# Fitting a minibinder to a charged site on glutamyl-tRNA amidotransferase

How do you grip a surface that is greasy and charged at once? This largely helical site on a bacterial glutamyl-tRNA amidotransferase sets methionines and small hydrophobic residues among lysines and arginines. A binder has to cover the nonpolar atoms while leaving the charged groups either a partner or access to water.

The target sequence is: MPTIKERLAEQMKATMKSGDKETLAFVRNLHAAIRKKEIDDRVDLDDAGVQKIISSSMKQRQDSIDQFRQGGREDLVAKETAELNFLKSFMPAQMEESELRTLIDWAVTEAKAASPKDMGNVMKLLMPKIQGRADGKLVNQLVRDRIGQG

The starting minibinder, 92 residues long, is: MSYEERIKKALKEALETRKEVQEFAAKLKKRIAEGDQTEEVWDILVQLFFTIQDLSLLIEKLAVMGEFTESDEKLVEKYKKMLEEYKKMLGE

Co-folded model of the target and the binder:
Amino acid sequence: MPTIKERLAEQMKATMKSGDKETLAFVRNLHAAIRKKEIDDRVDLDDAGVQKIISSSMKQRQDSIDQFRQGGREDLVAKETAELNFLKSFMPAQMEESELRTLIDWAVTEAKAASPKDMGNVMKLLMPKIQGRADGKLVNQLVRDRIGQG
Amino acid sequence: MSYEERIKKALKEALETRKEVQEFAAKLKKRIAEGDQTEEVWDILVQLFFTIQDLSLLIEKLAVMGEFTESDEKLVEKYKKMLEEYKKMLGE
Repeated sequence: MPTIKERLAEQMKATMKSGDKETLAFVRNLHAAIRKKEIDDRVDLDDAGVQKIISSSMKQRQDSIDQFRQGGREDLVAKETAELNFLKSFMPAQMEESELRTLIDWAVTEAKAASPKDMGNVMKLLMPKIQGRADGKLVNQLVRDRIGQG
Repeated sequence: MSYEERIKKALKEALETRKEVQEFAAKLKKRIAEGDQTEEVWDILVQLFFTIQDLSLLIEKLAVMGEFTESDEKLVEKYKKMLEEYKKMLGE
């Protein structure tokens, strides 16, 4: 499986060949962010380290989208959304909330969980199924919410 | 050699190396425009553009007289070696 850095280089090549200037700018932005971190900290980032940078940039793009939308600037929302989607393409496929809720319902039912003290049993069943495709804080919140619903 | 003199030397070498990489990238762009569009030529051109970006980041760091290490000095030498290697691969 190619690394994120290798995939980025292939996408750089493809966008240079196609003349897709918008995507080329996104490639340059991500590469610059990765290399700045590596040069500043004197590290060679693996995919996990690159994913942290991508996650941070995704948050910044989302914050900008929210601001521009509040200001009625749908033209700028469109540009930020395009870069957000580009960044998402490098991340592992996240579990859809509906899929996650289905797994949580199964795990709560299987563990016969009735109160927060049963959380550990629920998580023991749930975590192997998630395999890192959902945020741990979100999972904990949704499990607590589900247990509270009965 | 003083710390300041080492930074100035590294900055000069980084600027010179970036110019040489830019010149070679321009040469490869011409080869592509003239029909030499092998995957190897494209792959090297991509790496040259990434190298230009990397050197620009290092030049910015050195220009403000920030934290300067042996690692920074070796990075410039690494890119010099990479450029010569790419020239050799393409018969330049």

All structures and binding effects here are computed, not measured. The binder's second helix supplies most of the interface, with additions from the following loop and third helix. Each mutant is made from the best design so far and compared with it.

## W42Q

So if I introduce W42Q, does predicted binding go down? Yes, it drops sharply. Trp42, on the binder's second helix, lies against the target's Lys13, Met16 and Lys17, and with glutamine there is no reliable bound arrangement. A broad ring can cover methionine and the hydrocarbon stems of lysines, which a small polar amide probably cannot.

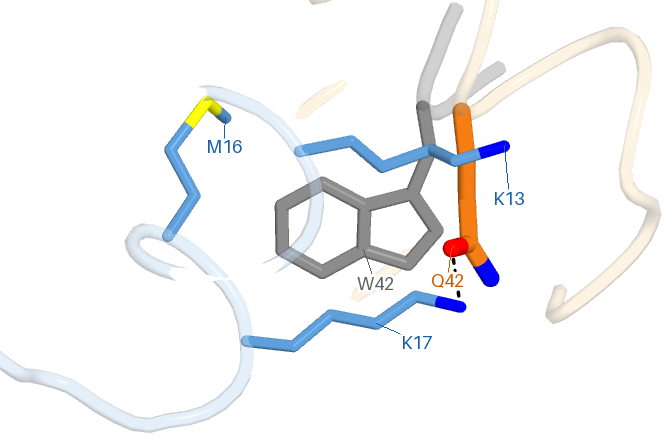
W42Q, with the old side chain in gray, the new one in orange, and target Lys13, Met16 and Lys17 in blue. In every panel, a dashed line is a polar contact in that particular model; the text follows the consensus of the predictions, so the two can differ.

## F49E

Is it true that F49E would leave binding unaffected? No, binding is predicted to rise. Phe49, further along the same helix, rests on target Met12 and Met16. Glutamate keeps those contacts and adds a salt bridge to target Arg28. Its stem apparently provides enough packing while its tip reaches a charge that phenylalanine cannot pair with. We carry F49E forward.

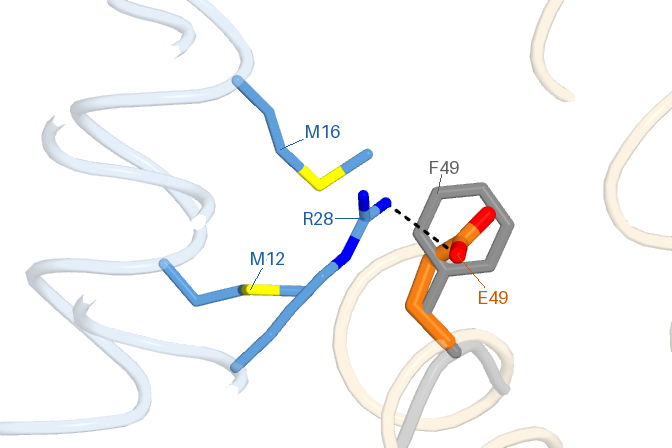
F49E beside target Met12, Met16 and Arg28.

## V46M

Is the V46M mutant going to bind the target worse? Yes, the prediction is worse, so valine stays. The binder's Val46 sits mid-helix against target Ala9, Met12 and Lys13. Methionine retains these and also reaches Met16, so the contacts alone do not explain the loss. Perhaps a compact side chain fits here more comfortably than a long, flexible one.

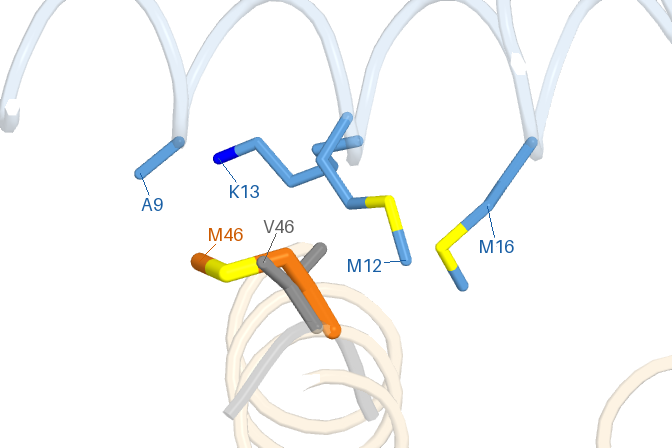
V46M with target Ala9, Met12, Lys13 and Met16.

## E39Q

Will the target be bound less tightly after E39Q? Yes, by prediction, and we keep glutamate. Near the start of the binder's second helix, Glu39 forms salt bridges with target Lys13 and Lys17, whereas glutamine only grazes them. Since the side chains are nearly the same size, the missing charge is the likely cause.

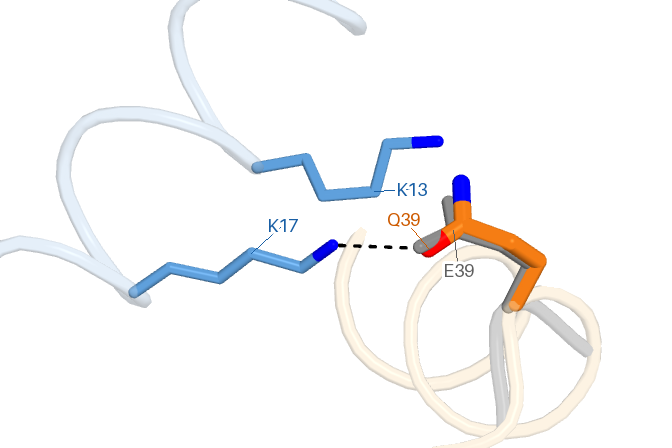
E39Q near target Lys13 and Lys17.

## F50S

Is the F50S mutant worth synthesizing if my goal is tighter binding? No, it is expected to bind far worse. Phe50, central on the binder's second helix, nestles among target Ala9, Met12, Val27 and His31. With serine, no dependable complex emerges, presumably because so small and polar a residue leaves this mostly hydrophobic patch uncovered.

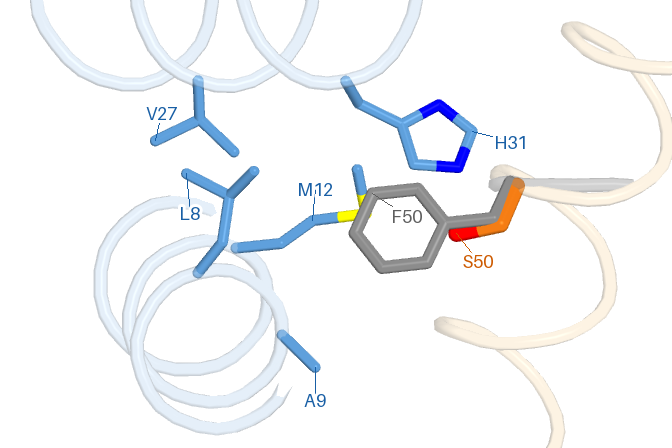
F50S amid target Leu8, Ala9, Met12, Val27 and His31.

## W42Y

Does W42Y favor or disfavor binding? It disfavors predicted binding, and tryptophan remains. Tyrosine still meets target Lys13, Met16 and Lys17, while binder Glu39 gains packing against Lys13 and binder Val46 against Met16. However, binder Lys29 now lies near the similarly charged target Arg28. That repulsion, or the smaller ring, may outweigh the gains.

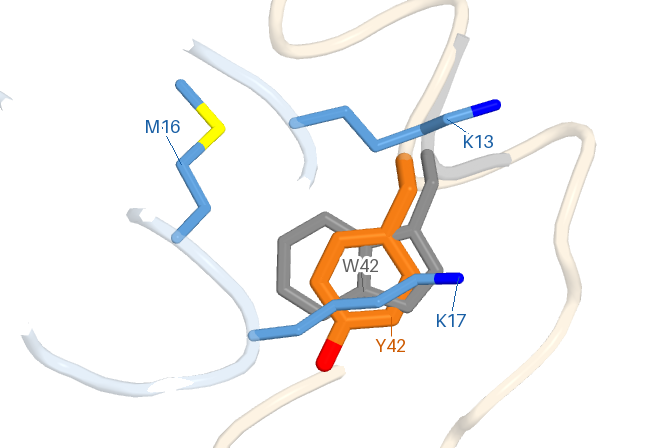
W42Y alongside target Lys13, Met16 and Lys17.

## L75W

If I put L75W into the binder's third helix, does binding go down? Yes, computed binding falls, so we keep leucine. Leu75 touches target Ile39, while tryptophan leans on target Arg35 and Glu38 instead. Binder Leu57 also loses Ile39, and binder Lys78 comes close to Arg35. The bulky ring may be disturbing its neighbors and bringing positive charges together.

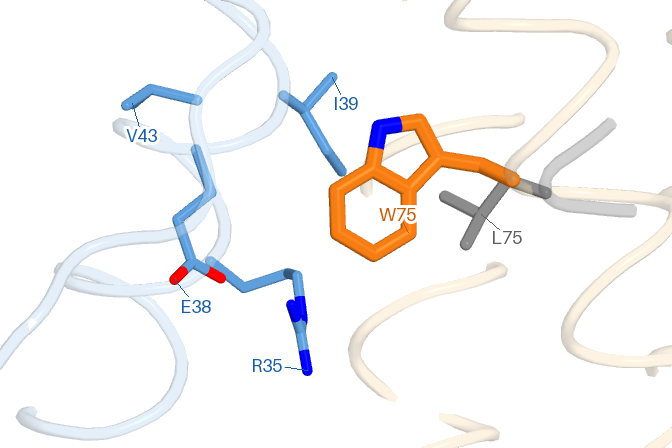
L75W with target Arg35, Glu38, Ile39 and Val43.

## E39F

Would E39F leave binding as it is? No, predicted binding drops steeply. Where binder Glu39 pairs with target Lys13 and Lys17, the phenylalanine mutant cannot be placed on the target with any certainty. As with glutamine, the charge is gone, and a large hydrophobe probably suits the lysine tips even less.

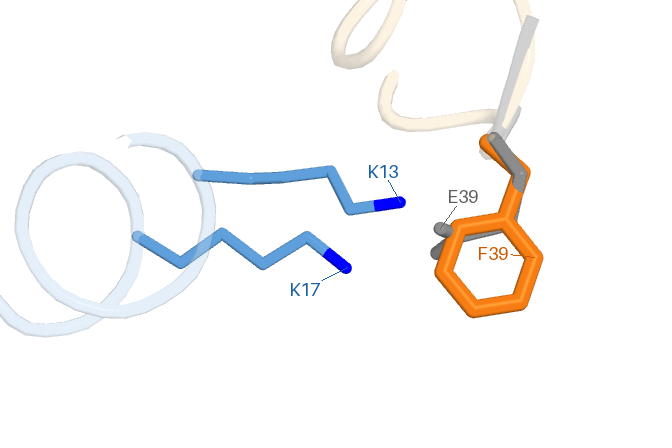
E39F, with the mutant laid onto the earlier design's pose, near target Lys13 and Lys17.

## F50Q

Is the F50Q mutant going to bind worse? Yes, far worse in the prediction. Glutamine reaches target Met12 and His31 but gives up phenylalanine's contacts with Ala9 and Val27. Elsewhere, a salt bridge from binder Glu67 to target Arg42 disappears. Being longer than serine is not enough, which suggests that this patch needs a broad nonpolar face.

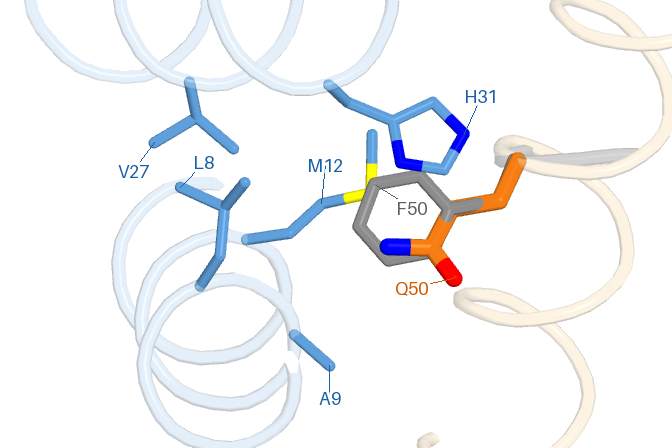
F50Q among target Leu8, Ala9, Met12, Val27 and His31.

## L45H

Will the target be held less tightly after L45H? Yes, the modelled grip weakens, and leucine stays. At this position on the binder's second helix, both residues touch target Met16, so no lost contact explains the result. The more polar histidine may simply be a poorer companion for methionine.

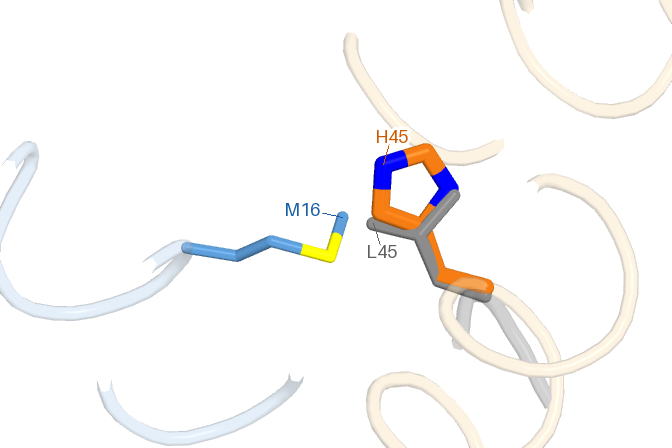
L45H next to target Met16.

## D43R

Should I make D43R if I want tighter binding? No, it is predicted to bind much worse. Asp43, on the binder's second helix, sits near the like charge of target Glu10 but forms a salt bridge with target Lys13. With arginine the binder docks differently, and Arg43 pairs with target Glu80. Reversing the charge beside Lys13 probably undermines the original arrangement, and the new salt bridge does not compensate.

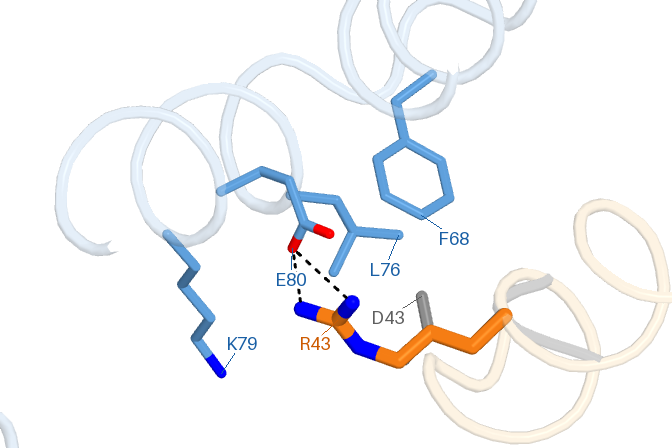
D43R, with the old binder laid onto the new pose, near target Phe68, Leu76, Lys79 and Glu80.

## L57D

Would you say L57D favors or disfavors binding? It is predicted to do neither, so we retain leucine. Late in the binder's second helix, Leu57 lies against target Arg35, Lys36 and Ile39, whereas aspartate merely brushes Ala32. Binder Gln53 gains a hydrogen bond to target Arg28, and binder Glu67 loses its bridge to target Arg42. Either these changes cancel or the leucine's packing contributes little.

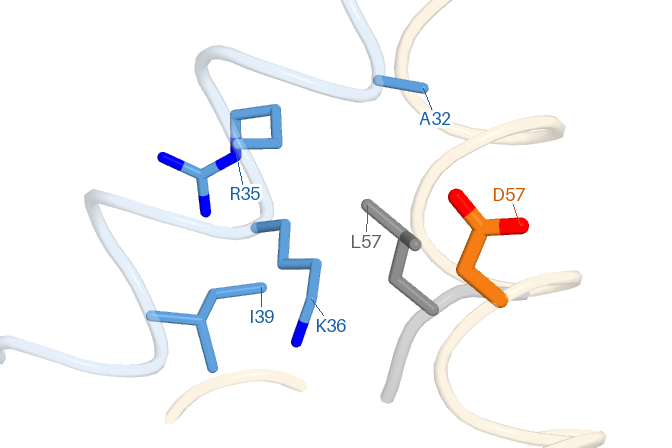
L57D with target Ala32, Arg35, Lys36 and Ile39.

## Q53I

So if I introduce Q53I, does binding go down? No, computed binding goes up. Gln53, on the binder's second helix, touches target Arg28 and His31 and hydrogen-bonds to the Arg28 backbone. Isoleucine gives up that bond but keeps the packing and extends it to target Ala32, which binder Leu57 now meets too. A nonpolar fit seems to be worth more here than the hydrogen bond. Q53I joins F49E in the best design so far.

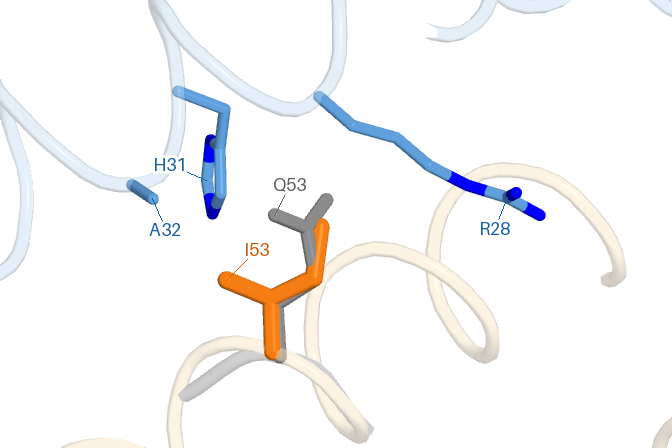
Q53I beside target Arg28, His31 and Ala32.

## V46E

Is it true that V46E would make no difference? No, binding is expected to fall a long way. Binder Val46 fits against target Ala9, Met12 and Lys13, but glutamate finds no lasting partner and the binder shifts to another placement. Even with a lysine nearby, burying a carboxylate here is probably too costly. Like methionine, it may also be too long.

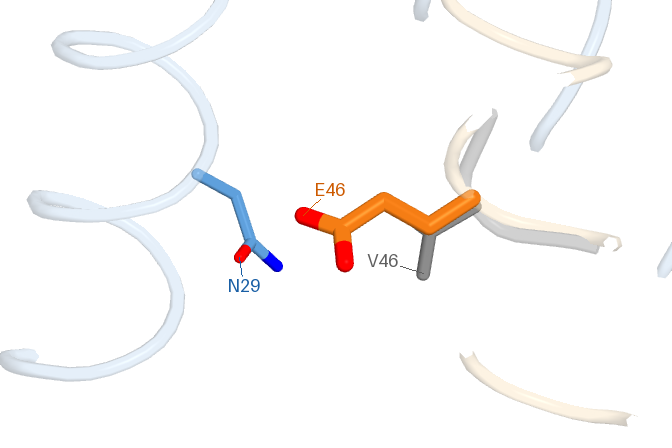
V46E, with the old binder laid onto the new pose, near target Asn29.

## K61R

Is the K61R mutant going to bind worse? No, about equally by prediction, and lysine stays. Lys61, toward the end of the binder's second helix, lies near the positive target Arg42. Arginine adds a salt bridge to target Asp40 but remains close to Arg42. The new pair may be too exposed to water to add much.

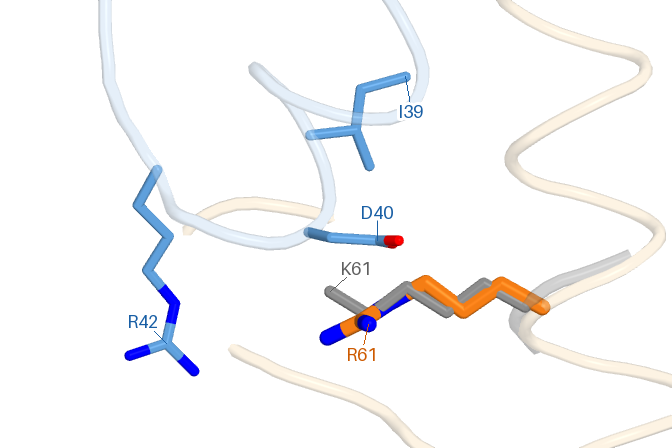
K61R near target Ile39, Asp40 and Arg42.

## E67G

Will the target be bound less tightly after E67G? No, modelled binding holds about steady, and we leave the mutation behind. Glu67, in the binder's loop, forms a salt bridge with target Arg42, while glycine makes no consistent contact. Binder Lys61 also ceases to sit near Arg42, so a lost attraction may be offset by a lost repulsion.

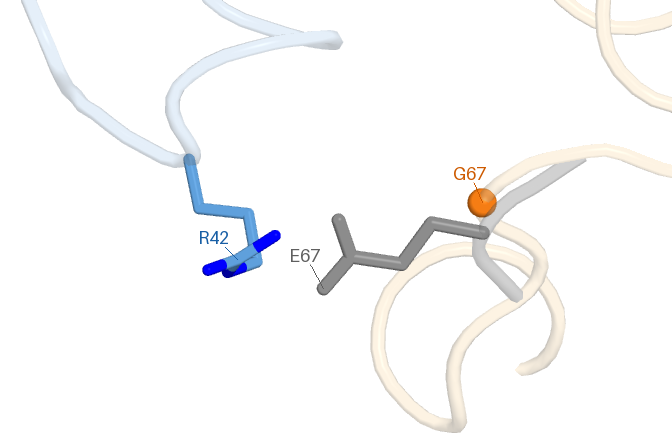
E67G next to target Arg42.

## F50S in the presence of Q53I

With isoleucine now at binder position 53, is F50S worth synthesizing for tighter binding? No, it is predicted to bind worse. Of phenylalanine's target partners, Ala9, Met12, Val27 and His31, serine only skims Met12 and His31. Binder Glu49 also loses its packing on Met12. The loss is milder than before, possibly because Ile53 helps hold the helix in place, but Phe50 stays.

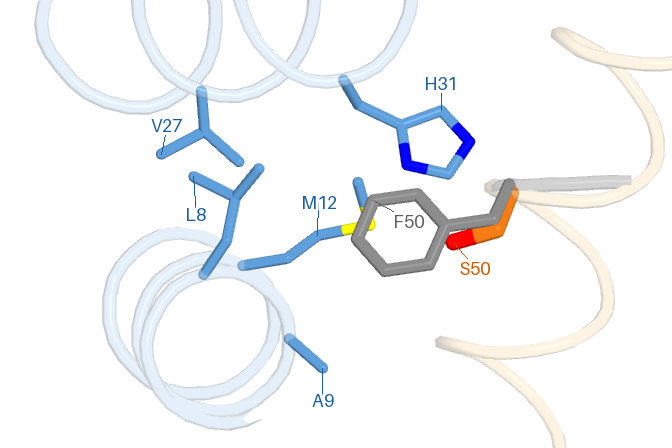
F50S with target Leu8, Ala9, Met12, Val27 and His31.

## L75I

Does L75I help or hinder binding? By prediction it does neither, so leucine remains. On the binder's third helix, Leu75 rests against target Ile39, which isoleucine hardly reaches. That contact therefore seems dispensable, and the earlier trouble with tryptophan more likely comes from its bulk.

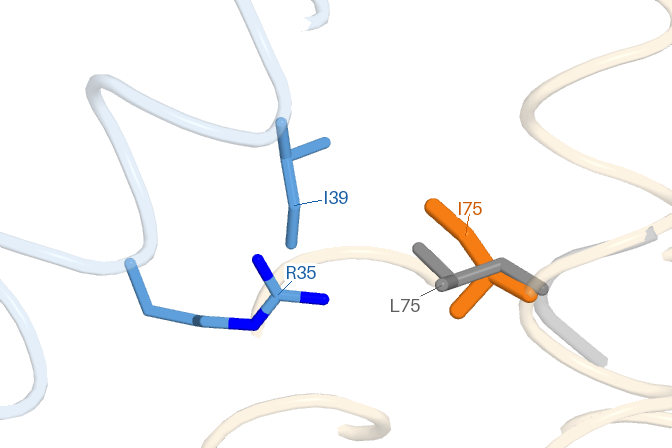
L75I beside target Arg35 and Ile39.

## The resulting design

The best design overall carries F49E and Q53I. It is predicted to bind far better than the start, and its interface is modelled with confidence.

Its sequence is: MSYEERIKKALKEALETRKEVQEFAAKLKKRIAEGDQTEEVWDILVQLEFTIIDLSLLIEKLAVMGEFTESDEKLVEKYKKMLEEYKKMLGE

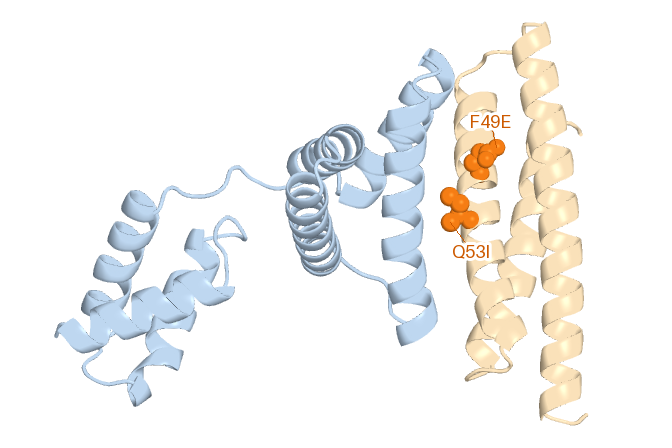
The whole final complex, with the target in pale blue, the binder in pale orange, and the side chains changed by F49E and Q53I as orange spheres.

## What does this target want from a binder?

The predictions favor a hydrophobic stripe along the binder's second helix. That means a large aromatic Trp42 over target Met16 and the neighboring lysine stems, a nonpolar Leu45, a compact Val46, and Phe50 covering the patch around target Met12 and Val27. Ile53 extends the stripe toward target His31 and Ala32.

They also favor acidic residues along its borders: binder Glu39 facing target Lys13 and Lys17, binder Asp43 facing Lys13, and binder Glu49 reaching target Arg28. Placement matters, since glutamate helps at position 49 and is very costly at 46. Binder positions 57, 61 and 67 tolerate the mutations tried, and 75 accepts leucine or isoleucine.

For tighter predicted binding, avoid smaller or more polar replacements for the binder's aromatics at 42 and 50, histidine at 45, longer or charged side chains at 46, loss of negative charge at 39, its reversal at 43, and a bulky ring at 75.